# Fitting a nanobody to a celeriac lipid-transfer protein

The surface this nanobody covers is a helical patch on non-specific lipid-transfer protein 2 from celeriac (Apium graveolens var. rapaceum). Two stretches of the target's chain meet there, setting leucine, valine, alanine and tyrosine side chains among polar neighbours.

Target sequence: ATCSAVQLSPCLAAITKNTPPSAACCNKLKEQKPCLCGYLKDPNLKNYVNSPGARKTASSCGVALKC

Starting nanobody (VHH, 126 residues): QVQLVESGGGSVQAGGSLRLSCAASGNIDSIKLFGWFRQAPGKEREGVAALERNSGRTYYADSVKGRFTVSLDNAKNTVYLQMNSLKPEDTALYYCAAADLGGFPFWNHEVIYDYWGQGTQVTVSA

Predicted structure:
């Protein structure tokens, strides 16, 4: 699997604007699941993936956002 | 609140240069990223350039790399876009935007920006 945080761009509205995640967002979260721990550890991505909005988005998609 | 005011737009012949300014005021301490976007007639608004306030890291659309330079004057809280070697396809309404998020990797996505200016027109004639 190719890990790239840009793959999560369909989730930006849900993460930043507190809107429900789209199907595209949830599909990408599931596809990127093996990569999420790496993203959580990246200081450049902290405000995007280690935020209340990101946790709510992942929960809505049934994806654990954890290491 | 944050206010952003663009200036410096105008008309120029192809090959010419313009410098846009974006003066930021208000509660700007939380701002981490300044972005420039543009919207040509009949097109969607697109990211052009961005600058991270603290690190100075810059980002550019491929279509403007080598021609445009974004910069910041911290003393005046003013962001500049130097546009050189202008082409007719650069004709657009240019917007300044600001966010309290870092630029990597989503600097070119409108949704991350909380504050926007009203825009300044740039017209490049053949």
């Amino acid at each position: 699997a190719t890990c790239s945080a840009v793959q999560l761009s369909p989730c930006l509205a849900a993460i930043t604007k507190n809107t429900p995640p789209s199907a595209a967002c949830c599909n990408k979260l599931k596809e990127q699941k093996p990569c999420l721990c790496g993203y959580l550890k990246d200081p450049n991505l902290k405000n995007y993936v280690n935020s209340p909005g990101a946790r709510k988005t992942a929960s809505s998609c049934g994806v654990a956002l954890k290491c | 609140q944050v206010q952003l005011v663009e200036s410096g737009g105008g008309s120029v012949q192809a090959g010419g240069s313009l410098r846009l300014s974006c003066a930021a005021s208000g509660n700007i301490d939380s701002i981490k990223l300044f972005g420039w976007f543009r919207q040509a007639p009949g097109k969607e608004r697109e990211g052009v350039a961005a600058l991270e306030r603290n690190s100075g890291r810059t980002y550019y659309a491929d279509s403007v790399k080598g021609r445009f330079t974004v910069s910041l004057d911290n003393a005046k809280n003013t962001v500049y876009l130097q546009m050189n070697s202008l082409k007719p396809e650069d004709t657009a309404l240019y917007y300044c935007a600001a966010a309290d998020l870092g630029g990597f990797p989503f600097w070119n996505h409108e949704v991350i920006y909380d504050y926007w200016g009203q825009g300044t027109q740039v017209t490049v004639s053949a």

Residues are numbered sequentially along each chain, with no antibody numbering scheme. On the target, the patch spans A5 to K17 and N44 to Y48. The starting binder reaches it with its CDR3 loop, laying mostly hydrophobic side chains across it, while binder D114 forms a salt bridge with target K17.

Every structure and outcome here is computed, not measured. Each candidate is made from the running best, initially the starting nanobody, and compared with it. All mutations are in the binder.

## G102P

Would G102P, in CDR3, hurt how this binder sticks to the target?

Prediction: No, it should help, actually.

Glycine offers only a backbone hydrogen bond to target Y48. Proline keeps that bond and rests its ring against target N47 and Y48. It also restricts the backbone, which may hold the loop in a shape suited to binding. G102P is carried forward.

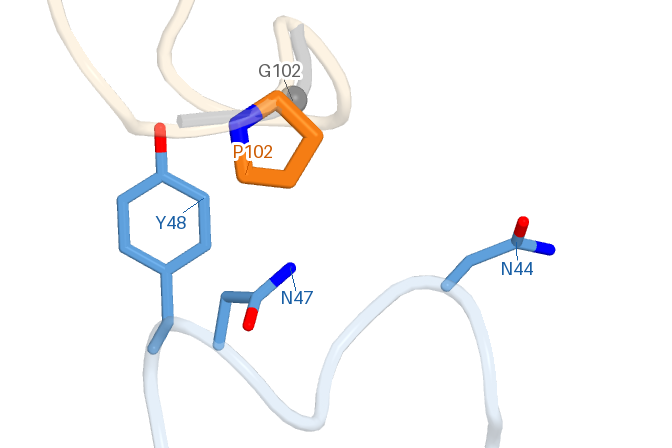
G102P beside target N44, N47 and Y48, with the old side chain in gray, the new one in orange and target residues in blue. Here and below, any dashes link polar atoms that lie close in one sampled model; the text follows the consensus of the predictions, so the two can differ.

## P102N, F104L and I112V

With P102N, F104L and I112V, does the nanobody bind more tightly or more loosely than the running best?

Prediction: Far more loosely, unfortunately.

Asparagine trades proline's packing for hydrogen bonds to target N47 and the N44 backbone. Residue 104 shifts from target L45 to N44, and the shorter valine at 112 keeps target L12 but loses Y48. Binder K32 and R57 also gain hydrogen bonds. The polar gains seem not to repay the lost packing, though no single mutation can be blamed.

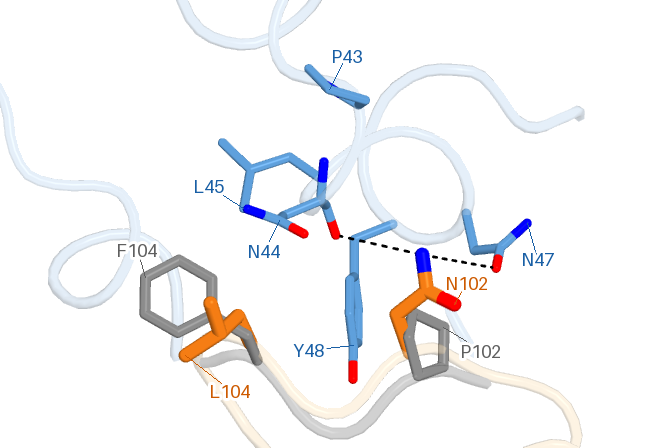
P102N and F104L with target P43, N44, L45, N47 and Y48.

## V111L

Which word fits the V111L candidate's binding: stronger or weaker?

Prediction: Weaker.

Both side chains lie against target L12, A13 and K17, with a backbone hydrogen bond to T16. Binder P105 even gains contact with target A5, so the contacts don't explain the loss. Valine stays.

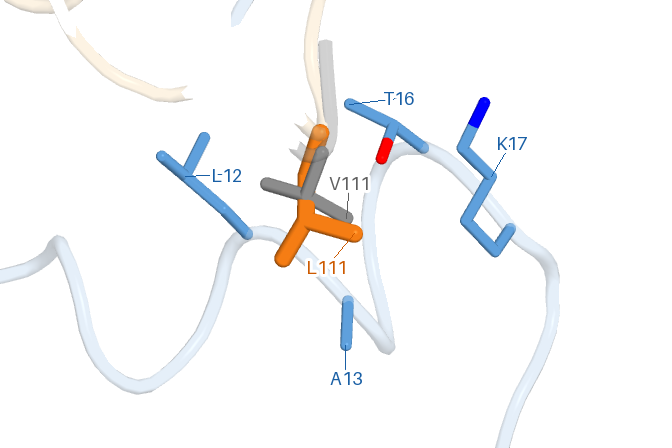
V111L among target L12, A13, T16 and K17.

## P105N

Does P105N make the binder less effective at binding the target?

Prediction: Yes, far less effective.

This CDR3 proline nestles against target V6 and L45, whereas asparagine only grazes A5 and V6. A polar amide is probably a poor partner for that hydrophobic spot, and the loop may also miss proline's stiffness.

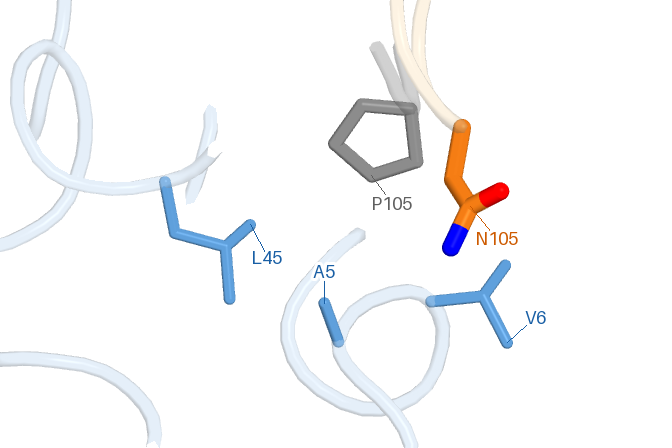
P105N near target A5, V6 and L45.

## P102W

What would you expect from putting P102W into the binder?

Prediction: Expect weaker binding, most likely.

Tryptophan spreads over target N44, K46 and N47, with backbone hydrogen bonds to N47 and Y48, but gives up packing against Y48. Its wider reach apparently cannot replace proline's compact fit or its constraint on the loop.

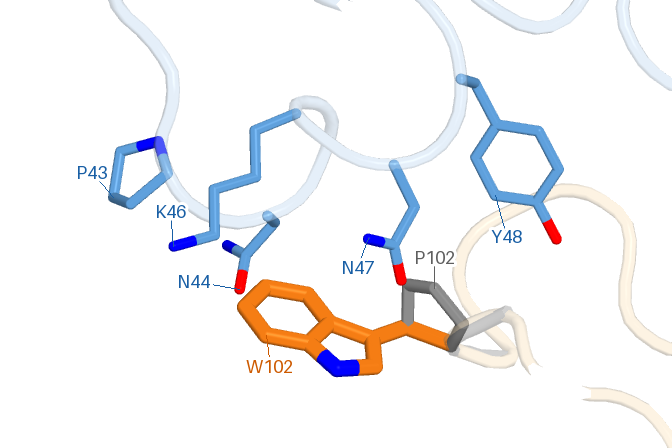
P102W with target P43, N44, K46, N47 and Y48.

## L101F, F104I and H109I

Would L101F, F104I and H109I together hurt the binder's hold on the target?

Prediction: Yes, they are predicted to hurt badly.

In the running best, L101 touches target N47 and Y48, F104 touches target L45, and H109 touches target L12. The candidate cannot be placed reliably on the target, so its contacts are unknown. All the replacements are hydrophobic, which suggests that greasiness alone is not enough.

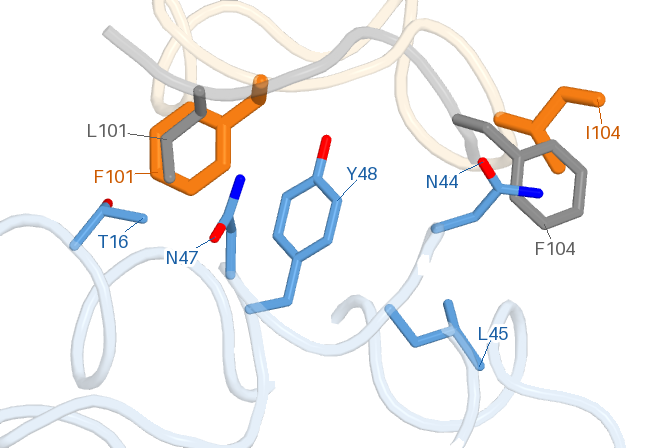
L101F and F104I with target T16, N44, L45, N47 and Y48.

## P102H

Does the P102H candidate hold the target more tightly or more loosely than the running best?

Prediction: More loosely.

Histidine makes backbone hydrogen bonds to target N47 and Y48 but loses proline's packing against both. As with tryptophan, an added backbone bond seems to be worth less than a snug, rigid ring.

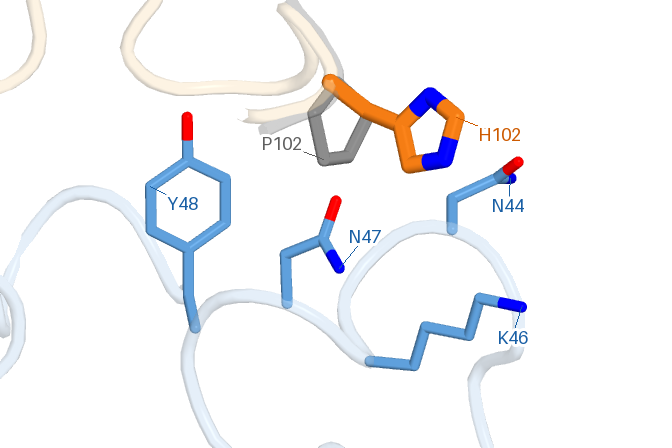
P102H beside target N44, K46, N47 and Y48.

## P105L, F106V and Y113D

Pick the word for binding with P105L, F106V and Y113D: stronger or weaker?

Prediction: Weaker, by a wide margin.

Beforehand, P105 sits on target V6 and L45, F106 spans target V6, S9, L12 and Y48, and Y113 just brushes target K17. No dependable arrangement emerges for the new complex. Shrinking the well-connected ring at 106 is a plausible cause, but its effect is not isolated.

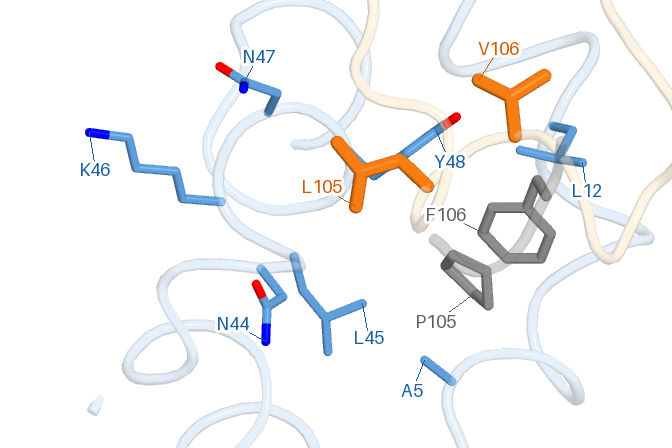
F106V and P105L, laid onto the earlier design's pose, with target residues including A5, L12, L45 and Y48.

## P105S

What should happen to binding with P105S?

Prediction: Expect it to weaken, probably.

Serine makes no lasting contact where proline met target V6 and L45. Its binder neighbour F106 also loses touch with target V6 and S9, hinting that proline both covers a hydrophobic spot and positions the next residue. Proline stays.

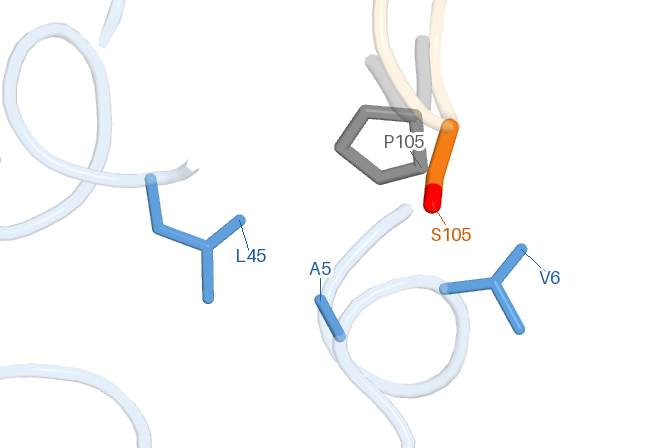
P105S near target A5, V6 and L45.

## I28T, S30R and R53T

Do I28T and S30R in CDR1, with R53T in CDR2, make the binder less effective?

Prediction: No, it should be about equally effective.

None of these positions is in steady contact with the target before or after, which probably explains why such different chemistry matters so little. The mutations are not kept.

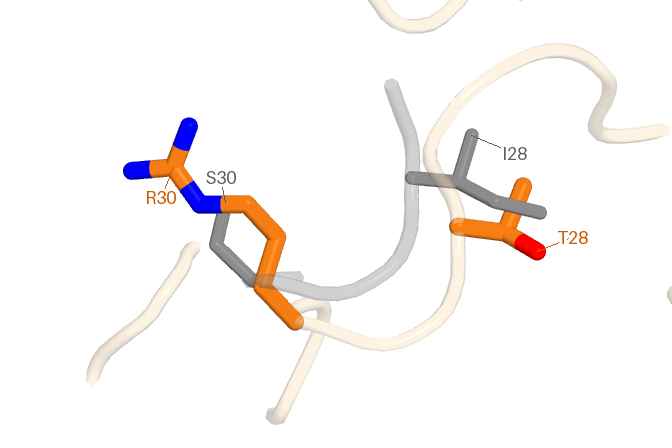
I28T and S30R, with no target residue close enough to be drawn.

## R57M, P102K and Y113L

Would R57M, P102K and Y113L hurt how the nanobody sticks?

Prediction: Yes, a large loss is expected.

Lysine keeps the backbone hydrogen bond to target Y48 but loses proline's packing against N47 and Y48, and binder F104 comes away from target L45. Position 57 in CDR2 still has no stable contact, and 113 still only skims target K17. The visible damage centres on 102, though the mutations are not separated here.

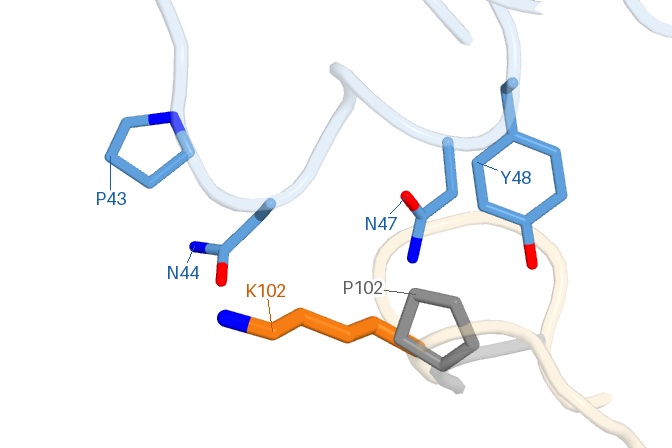
P102K with target P43, N44, N47 and Y48.

## F104Y

Could you say whether the F104Y candidate binds more tightly or more loosely?

Prediction: More tightly than the running best.

Tyrosine preserves phenylalanine's contact with target L45 and extends to N44, although binder L101 lets go of target N47. An aromatic ring with a polar tip plausibly suits this border between a leucine and an asparagine. F104Y joins G102P in the running best.

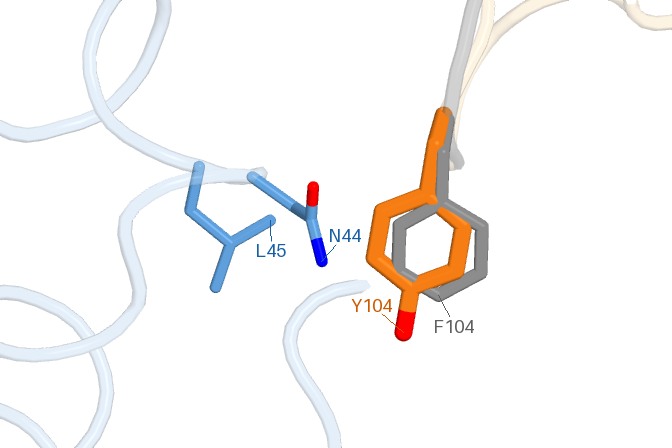
F104Y beside target N44 and L45.

## L101I, P102Y and V111E

Stronger or weaker: which describes binding with L101I, P102Y and V111E?

Prediction: Much weaker.

In the running best, L101 lies against target T16 and Y48, P102 against target N47 and Y48, and V111 against target L12, A13 and K17. The candidate has no trustworthy modelled position from which to read contacts. Losing proline and pushing a charge toward target L12 and A13 could both contribute, even with a lysine nearby.

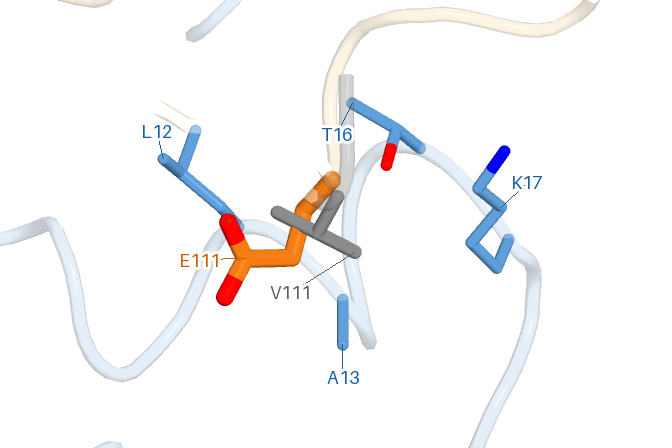
V111E among target L12, A13, T16 and K17.

## F106Y

What would you expect if F106Y were applied to the running best?

Prediction: Expect roughly unchanged binding.

The ring still meets target A5, S9, L12 and Y48. Tyrosine adds a hydrogen bond to the backbone of target A5 but loses contact with V6, and the gain and loss may cancel. The running best stays as it is.

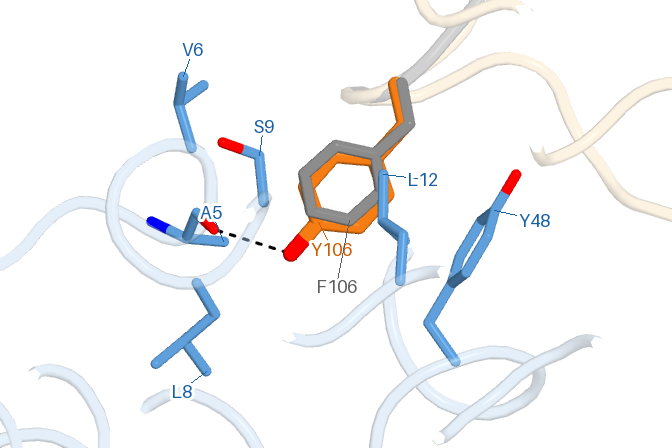
F106Y with target A5, V6, L8, S9, L12 and Y48.

## D29S, F106Y and H109Y

Does combining D29S, F106Y and H109Y leave the binder less effective?

Prediction: No, more effective.

Binder Y106 again hydrogen-bonds to the backbone of target A5 and touches A5, L12 and Y48, giving up V6 and S9. Tyrosine at 109 meets target S9 and L12, as histidine does, while position 29 in CDR1 has no steady contact either way.

Since F106Y alone changes little, the gain presumably involves H109Y, D29S or the combination. A larger ring at 109 may cover target L12 better, but the contacts don't settle it. All three mutations are carried forward.

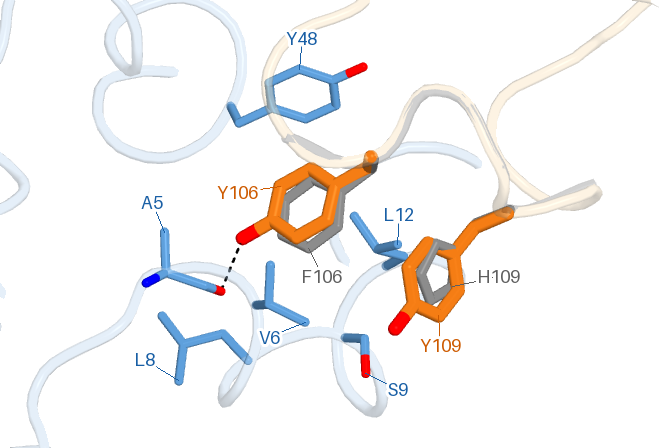
F106Y and H109Y with target A5, V6, L8, S9, L12 and Y48.

## Y106D, V111I and Y113F

Would Y106D, V111I and Y113F hurt the nanobody's grip?

Prediction: Yes, they should hurt it a great deal.

The running best has Y106 against target A5, L12 and Y48, V111 against target L12, A13 and K17, and Y113 in glancing contact with target K17. The candidate's placement is too uncertain to interpret. Putting a small, charged aspartate on a largely hydrophobic surface is the likeliest problem, though the other mutations may share the blame. None is kept.

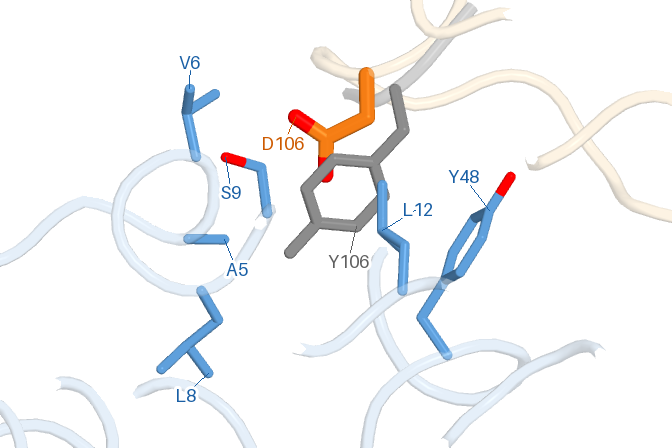
Y106D, laid onto the earlier design's pose, with target A5, V6, L8, S9, L12 and Y48.

## The final design

The overall best carries D29S, G102P, F104Y, F106Y and H109Y. It is predicted to bind far better than the starting nanobody, and its interface is modelled with confidence.

Final sequence: QVQLVESGGGSVQAGGSLRLSCAASGNISSIKLFGWFRQAPGKEREGVAALERNSGRTYYADSVKGRFTVSLDNAKNTVYLQMNSLKPEDTALYYCAAADLPGYPYWNYEVIYDYWGQGTQVTVSA

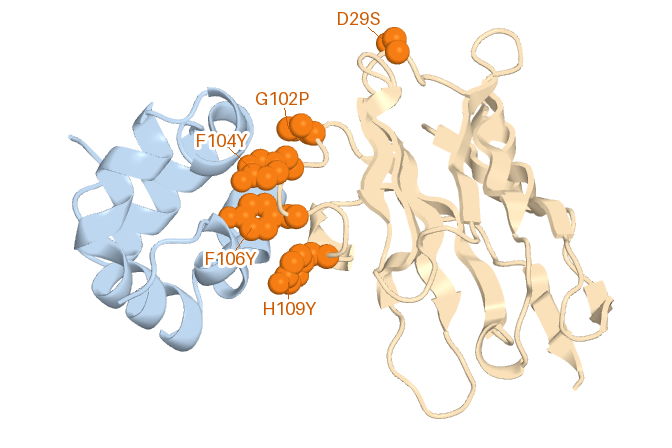
The whole final complex, with the target in pale blue, the binder in pale orange and the side chains that differ from the start as orange spheres.

## What this target wants from a binder

The predictions favor a CDR3 loop that presents prolines and aromatic rings to the helical patch. Proline is preferred at binder position 102, against target N47 and Y48, and at 105, against target V6 and L45. Tyrosine is favored at 104, where it spans target N44 and L45. At 106, phenylalanine and tyrosine serve about equally over target L12 and Y48, while tyrosine at 109, on target S9 and L12, is supported only as part of a combination.

Around that core, binder L101 covers target T16 and Y48, binder V111 and I112 cover target L12, and binder D114 pairs with target K17. Valine is favored over leucine at 111. The needs of the others are less certain, since 101 and 112 change only alongside other mutations and 114 is never varied.

The predictions argue against tryptophan or histidine at 102 and small polar residues at 105. More tentatively, because the evidence comes from combined mutations, they argue against removing the rings at 104 and 106 or adding charge at 102, 106 or 111. On this surface, they generally favor keeping close packing over trading it for extra hydrogen bonds.